Side-chain substitutions in an antibody Fv designed against a polymerase/histidinol phosphatase domain protein

The target was a polymerase/histidinol phosphatase N-terminal domain-containing protein from a marine sediment metagenome: MNKSMSMEECFRYDCSGKWFKGNLHLHTSRSDGRLNLAEASAYYVERGYDFISITDHRVPFIGAELDDKLPIMILDGIELDGKDYQGSRLHVVCIGGIDGISKDMTLMEALEKAGSQGSFLIWAHPHWHYTGFIPRALLALDYSVGFI

The starting design was an antibody Fv: VH: QVQLVQSGAEVKKPGASVKVSCKASGYTFTDSYISWVRQAPGQGIEWMGWIIPLVDWTNYAQKVQGRVTMTTDRSTSTAYMDLRSLRSDDTAVYYCARFPLLNPDYPDPSLRMVVWGQGTTVTVSS VL: DVVMTQSPLSLPVTLGQPASISCRSSQSDSKYYSYNNLNWFQQRPGQSPRRLIYKVSNRDSGVPDRFSGSGSGTDFTLKISRVEAEDVGFYYCMQDGDTKYTFGGGTKVEIK

This is the structural model for those sequences.
Amino acid sequence: MNKSMSMEECFRYDCSGKWFKGNLHLHTSRSDGRLNLAEASAYYVERGYDFISITDHRVPFIGAELDDKLPIMILDGIELDGKDYQGSRLHVVCIGGIDGISKDMTLMEALEKAGSQGSFLIWAHPHWHYTGFIPRALLALDYSVGFI
Amino acid sequence: QVQLVQSGAEVKKPGASVKVSCKASGYTFTDSYISWVRQAPGQGIEWMGWIIPLVDWTNYAQKVQGRVTMTTDRSTSTAYMDLRSLRSDDTAVYYCARFPLLNPDYPDPSLRMVVWGQGTTVTVSS
Amino acid sequence: DVVMTQSPLSLPVTLGQPASISCRSSQSDSKYYSYNNLNWFQQRPGQSPRRLIYKVSNRDSGVPDRFSGSGSGTDFTLKISRVEAEDVGFYYCMQDGDTKYTFGGGTKVEIK
Repeated sequence: MNKSMSMEECFRYDCSGKWFKGNLHLHTSRSDGRLNLAEASAYYVERGYDFISITDHRVPFIGAELDDKLPIMILDGIELDGKDYQGSRLHVVCIGGIDGISKDMTLMEALEKAGSQGSFLIWAHPHWHYTGFIPRALLALDYSVGFI
Repeated sequence: QVQLVQSGAEVKKPGASVKVSCKASGYTFTDSYISWVRQAPGQGIEWMGWIIPLVDWTNYAQKVQGRVTMTTDRSTSTAYMDLRSLRSDDTAVYYCARFPLLNPDYPDPSLRMVVWGQGTTVTVSS
Repeated sequence: DVVMTQSPLSLPVTLGQPASISCRSSQSDSKYYSYNNLNWFQQRPGQSPRRLIYKVSNRDSGVPDRFSGSGSGTDFTLKISRVEAEDVGFYYCMQDGDTKYTFGGGTKVEIK
């Protein structure tokens, strides 16, 4: 096994590039959100967002499957929930790398499949439960606006 | 009261164009979107497209793609549907509708309801 | 493109008796998407359509409780527990997709 970078090293920002505004924790009417995909997209475009990720509960969003394109960048995503190996309830947002994840999988099966595809994982509601799957550096992302 | 009032009936010849107006009142015009449907005599409802006034985004049904243009005028809270190159099978009643958000958590019940215009009869005959 | 298929196309009923209308979605690869945005509309003769049911089973404000919706996956049902004279007309299912609406072909309900 090659040694990986430390968690802190993996999540340091490179501030020399161009900045983009995004929302990585967003629910639509595919699950429990108020707005359908087009409405949610319009809401964030009007507010100056450059990209969003559709992370509905147990419903994977795969942009390649969308019949019509919307004029905003939309990242593949899903919000998973379930019990960890110790029976604790937790929620994990997965950005990208979610091919083949289905609503019938257990949390751990889905996380293993997402991890094998290089998914970017965000621990939702960390103040409720701790899990070793979510790097602490992810807490620097503004995903707290997506708390449920 | 949320209300949509449409322009009056039109009689057109094949090849002409028609522009139907839909004036909205009783809500903030940019807070939702306007959908257009039509219903040919004795037929079901056919969706034609929608427009989101907030961002001027449109999406059209494939059957009318290339012949339809949907616009809004925010200053008058009015939506327009322009259908070109009319054919006899475009004869129908055309409706605008304000469709509510798919998740009806709005506190005001009237904002959660689908509100329809009264319909505009367009007859295309030679 | 999604196709919504309703049955029956015509439904003659007796006043006071139940009625049931089916709607099926053609969306065969639904393992990634929920179909919970299925709606039911009523159109009485000479009137604009009116939504009865949203998100499969929720009645709109002012809709009598004799109307109910159910279903999952690709199969959905509208039921009228006791048909009244005012229930005559056409009934349409409609899927509110991510960017498009798709109406079913309609079911005519008429009193025998």

Binder residues are prefixed HC (heavy chain) or LC (light chain), target residues have no prefix, and numbering is sequential along each chain. All structures were computed, and each change in binding reflected a model's assessment of the interface rather than a measurement.

The site centred on a helix spanning L37 to R47, flanked by loops around R30, R58 and D68. In the starting design, HC W50, I52, L54, V55 and W57 of CDR-H2 lay along the helix, and HC Y33 hydrogen-bonded to E39. LC D98 formed a salt bridge with R30, as did LC K100 with D68.

(1) Swapping in HC V55->I was predicted to make the design a stronger binder. In CDR-H2, valine had rested on A42, whereas isoleucine also reached V45. Nearby, HC W57 shifted from A42 and V45 toward A38. The extra carbon probably covered this nonpolar helix face more fully, and the mutant became the running best.

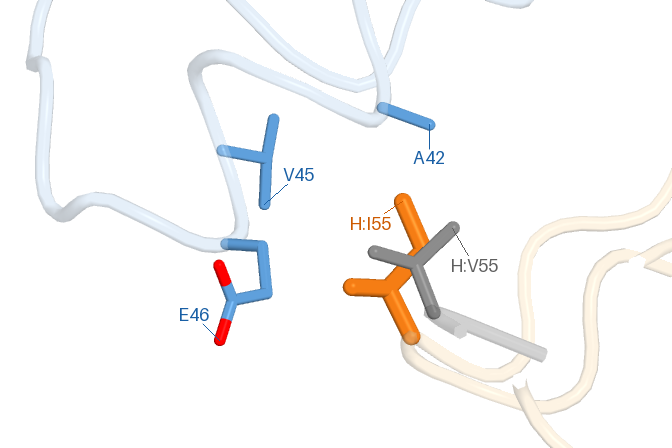
HC V55->I near A42, V45 and E46, with the old side chain gray, the new one orange and target residues blue. These views use one predicted model apiece and draw its polar contacts as dashes; the text counts only contacts that most of the models share.

(2) For HC I52->T, the prediction was weakened binding relative to the running best. This CDR-H2 isoleucine had packed against A42, but threonine only grazed A42 and E46. A smaller, polar side chain seemed a poor partner for the alanine methyl group, and the substitution was dropped.

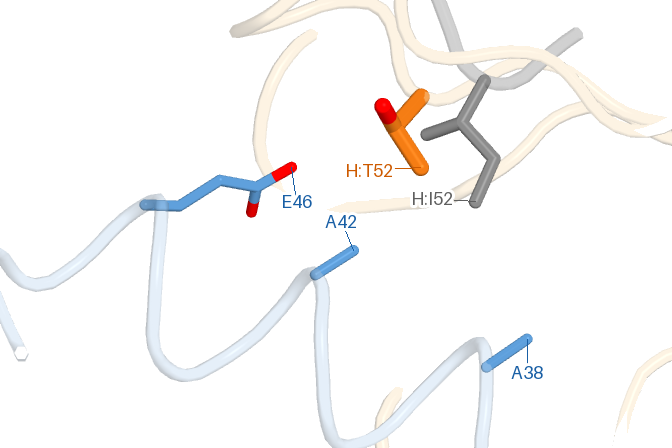
HC I52->T beside target A38, A42 and E46.

(3) LC Y32->I amounted to a neutral change in predicted binding. The CDR-L1 tyrosine had lain against R30, with its backbone hydrogen-bonded to K103. Isoleucine lost that bond and merely brushed R30, suggesting that these contacts were dispensable here. Tyrosine was retained.

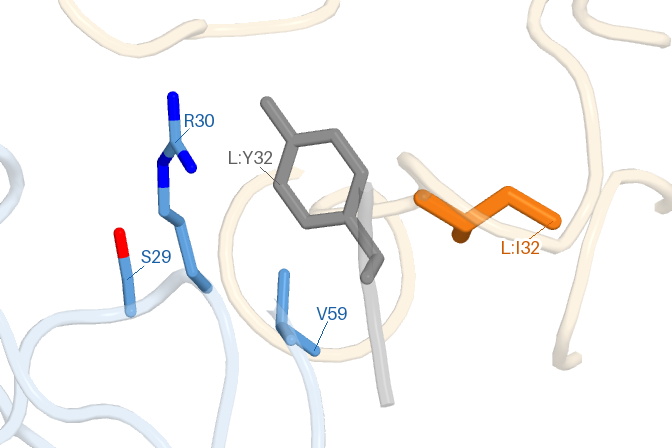
LC Y32->I beside target S29, R30 and V59.

(4) When HC I55->P was assessed, the mutant was predicted to underperform the running best by a wide margin. Isoleucine had covered A42 and V45, but with proline the binder could not be placed reliably, leaving no contacts to compare. Proline restricts the backbone and lacks an amide hydrogen, so it may have distorted CDR-H2. Isoleucine stayed.

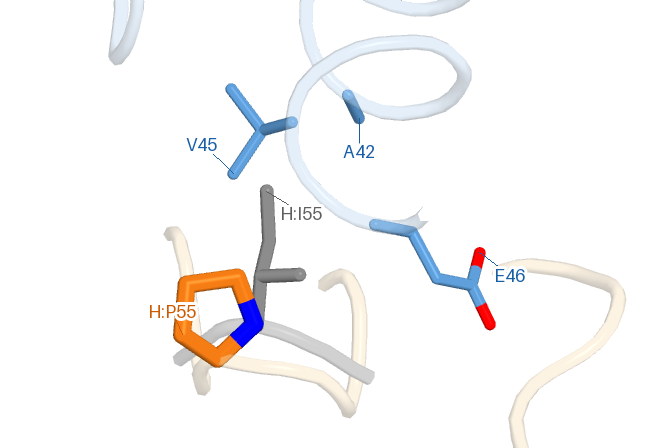
HC I55->P beside target A42, V45 and E46.

(5) Introducing HC P104->D left a weaker predicted binder. Proline in CDR-H3 had packed against R34; aspartate kept that contact and added a salt bridge. However, LC Y32 came away from R30 and LC Y33 from R58. The charge pair perhaps failed to repay these losses or the loss of proline's rigidity, and the mutant was set aside.

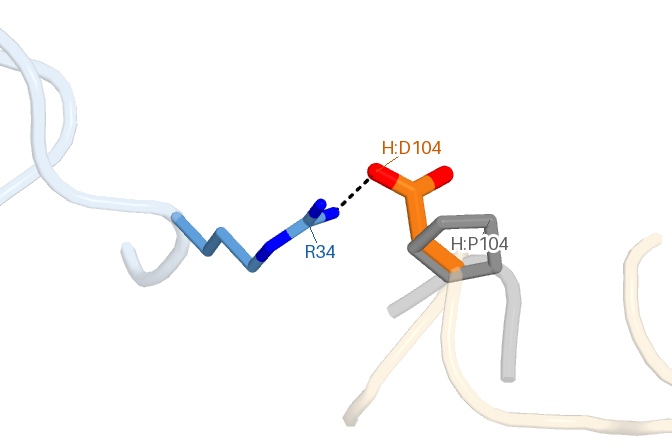
HC P104->D beside target R34.

(6) For HC Y33->E, the computed call was greatly weakened binding. The CDR-H1 tyrosine had only skimmed E39 in the running best, and the mutant gave no dependable binding geometry, so contacts alone did not explain the loss. Repulsion between the new carboxylate and E39 was one plausible cause. Tyrosine was kept.

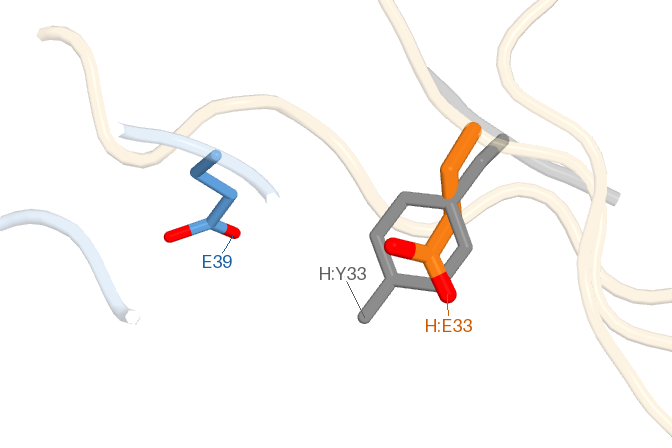
HC Y33->E beside target E39.

(7) HC I52->L was a large predicted setback and was discarded. Isoleucine had sat against A42, whereas the leucine mutant yielded no trustworthy complex. Since the two residues are isomers, and threonine had also fared poorly, the position appeared to need isoleucine's shape as well as its hydrophobicity.

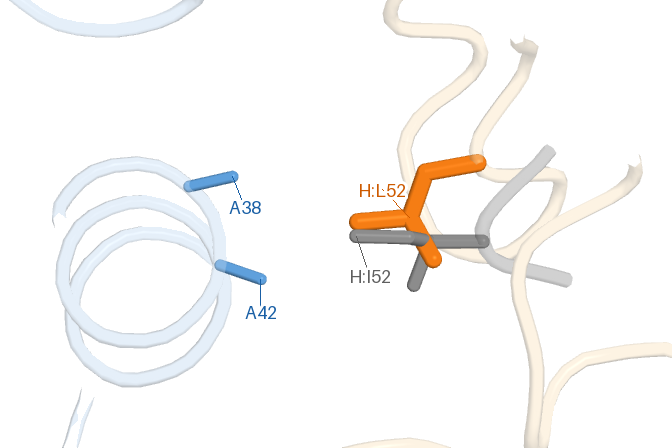
HC I52->L beside target A38 and A42.

(8) On assessment, HC N103->F was predicted to outperform the running best by far. Asparagine in CDR-H3 had made no persistent contact, but phenylalanine packed against L35, E39, A42 and Y43. The HC L102 backbone also gained a hydrogen bond to R34, although HC L101 left E39. The ring probably buried an underused, largely hydrophobic patch, and the substitution was carried forward.

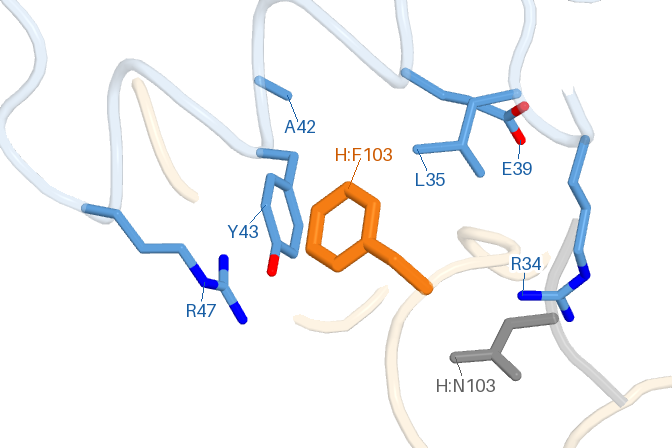
HC N103->F among target R34, L35, E39, A42, Y43 and R47, with the old binder superimposed on the new pose.

(9) Swapping in HC F103->D produced a much weaker binder in the model. Aspartate kept none of the ring's packing, and the HC L102 backbone lost its hydrogen bonds to R34 and E39. Like asparagine, it was presumably too small and polar for the patch, with the added burden of a negative charge near E39. Phenylalanine remained.

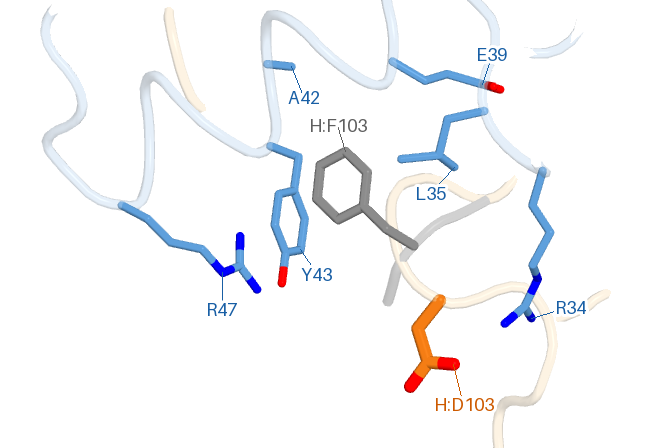
HC F103->D among target R34, L35, E39, A42, Y43 and R47.

(10) For HC N59->S, predicted binding improved relative to the running best. The CDR-H2 asparagine had by then only a marginal contact with D68, whereas serine hydrogen-bonded to it. LC K100 gained a salt bridge with D67 and HC L101 returned to E39, while some packing was lost, including that of HC W57 on L70. The compact hydroxyl may have fitted the acidic loop better. This mutant became the running best.

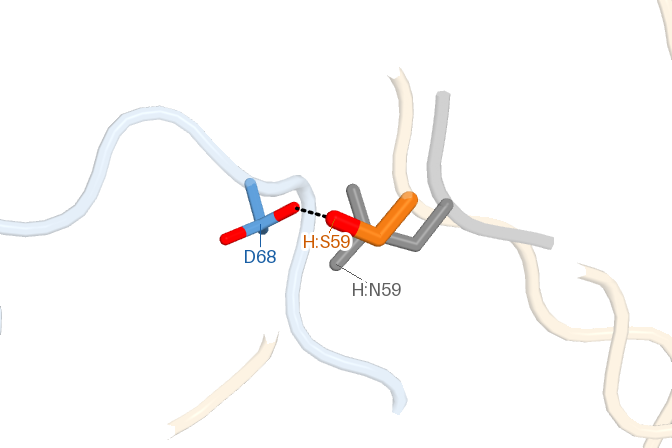
HC N59->S beside target D68.

(11) LC D29->L represented a major computed setback. The CDR-L1 aspartate had hydrogen-bonded to K103 through its backbone, while leucine made no lasting contact. LC Y32 and Y35 found new partners, and backbone hydrogen bonds from HC L102 to R34 and LC G97 to N36 disappeared. Such scattered changes suggested that aspartate, which was retained, helped set the loop's shape and the binder's seating.

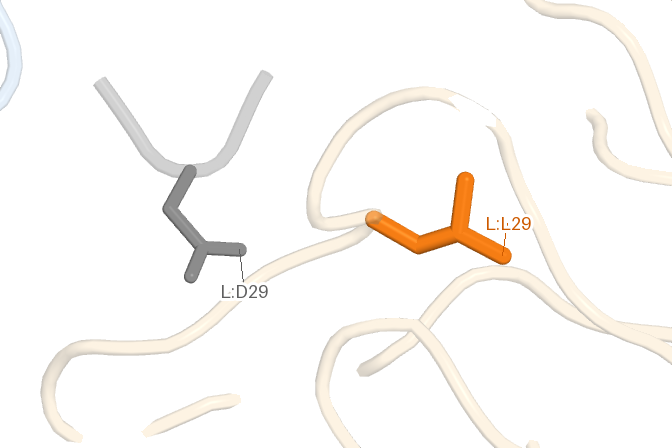
LC D29->L, with the old binder superimposed on the new pose and no target residue close enough to draw.

(12) When LC Y32->Q was evaluated, the mutant fell below the running best in predicted binding and was not kept. Tyrosine's packing on R30 and backbone bond to K103 gave way to glancing contacts with R30, V59 and K103. Isoleucine had lost similar contacts without penalty, so hydrophobic character may have mattered more, although the two were tried in different backgrounds.

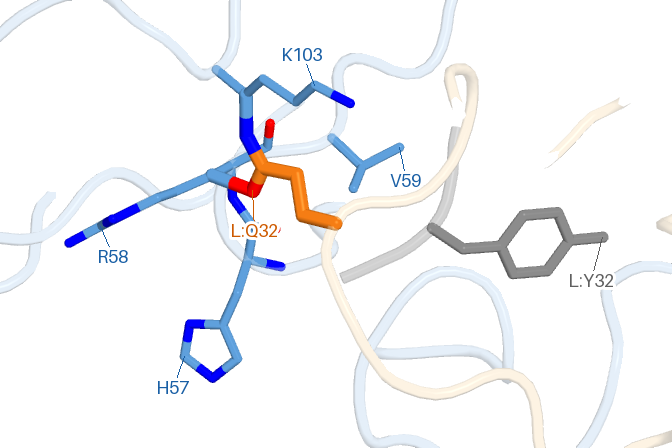
LC Y32->Q beside target H57, R58, V59 and K103.

(13) The reversion HC I55->V was predicted to leave a weaker binder. Valine still met A42 and V45 but lacked isoleucine's contact with P71, and HC L101 lost its packing on E39. This again pointed to the value of the longer side chain, which was kept.

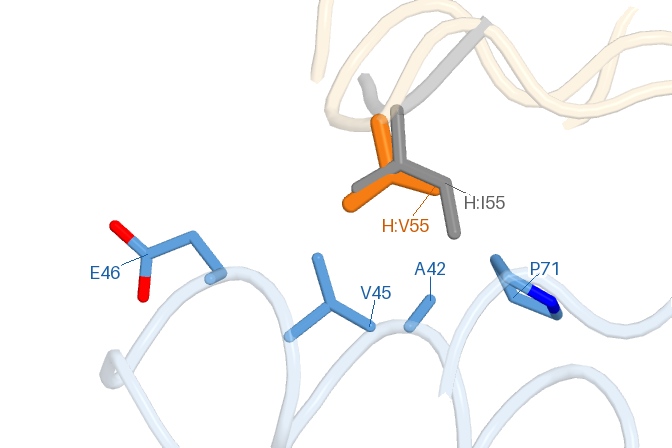
HC I55->V beside target A42, V45, E46 and P71.

(14) For LC N37->K, the prediction was sharply weakened binding. The CDR-L1 asparagine had hydrogen-bonded to S29. Lysine instead packed on S29, bonded to the R34 backbone and formed a salt bridge with E39, but E39 lost its packing with HC L101 and its hydrogen bond to the HC L102 backbone. Lysine apparently competed with CDR-H3 for E39, and the substitution was rejected.

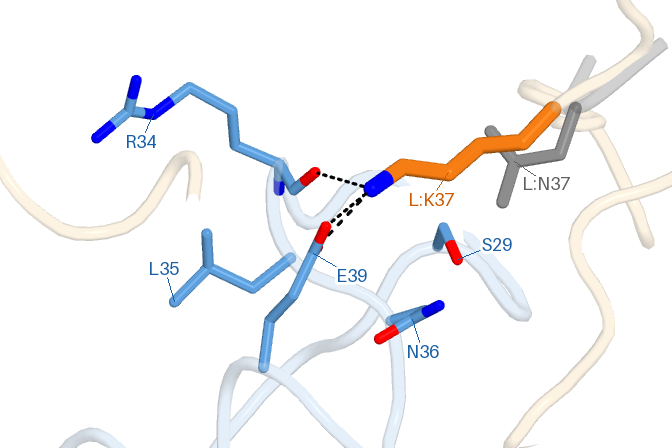
LC N37->K among target S29, R34, L35, N36 and E39.

The best design combined HC V55->I, HC N59->S and HC N103->F. Its interface was modelled with confidence, and its predicted binding far exceeded that of the starting design.

Its sequence was: VH: QVQLVQSGAEVKKPGASVKVSCKASGYTFTDSYISWVRQAPGQGIEWMGWIIPLIDWTSYAQKVQGRVTMTTDRSTSTAYMDLRSLRSDDTAVYYCARFPLLFPDYPDPSLRMVVWGQGTTVTVSS VL: DVVMTQSPLSLPVTLGQPASISCRSSQSDSKYYSYNNLNWFQQRPGQSPRRLIYKVSNRDSGVPDRFSGSGSGTDFTLKISRVEAEDVGFYYCMQDGDTKYTFGGGTKVEIK

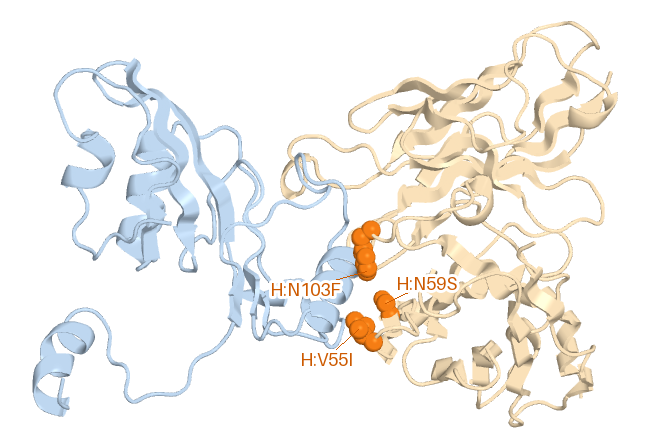
The whole final complex, with the target pale blue, the binder pale orange and side chains that differ from the start as orange spheres.

Overall, the predictions favored hydrophobic coverage of the target helix around A42: an aromatic ring at HC 103 against L35, A42 and Y43, isoleucine at HC 52, and isoleucine at HC 55 reaching V45 and P71. Around this core they favored serine at HC 59 facing D68, with HC Y33, HC P104, LC D29 and LC N37 preserved, and tyrosine or isoleucine at LC 32. The salt bridges from LC D98 to R30 and from LC K100 to D67 and D68 belonged to the final interface but were never tested by substitution. The changes to avoid were small polar residues against the helix, proline at HC 55, altered branching at HC 52, and new charges near E39 or R34, even those that formed a salt bridge.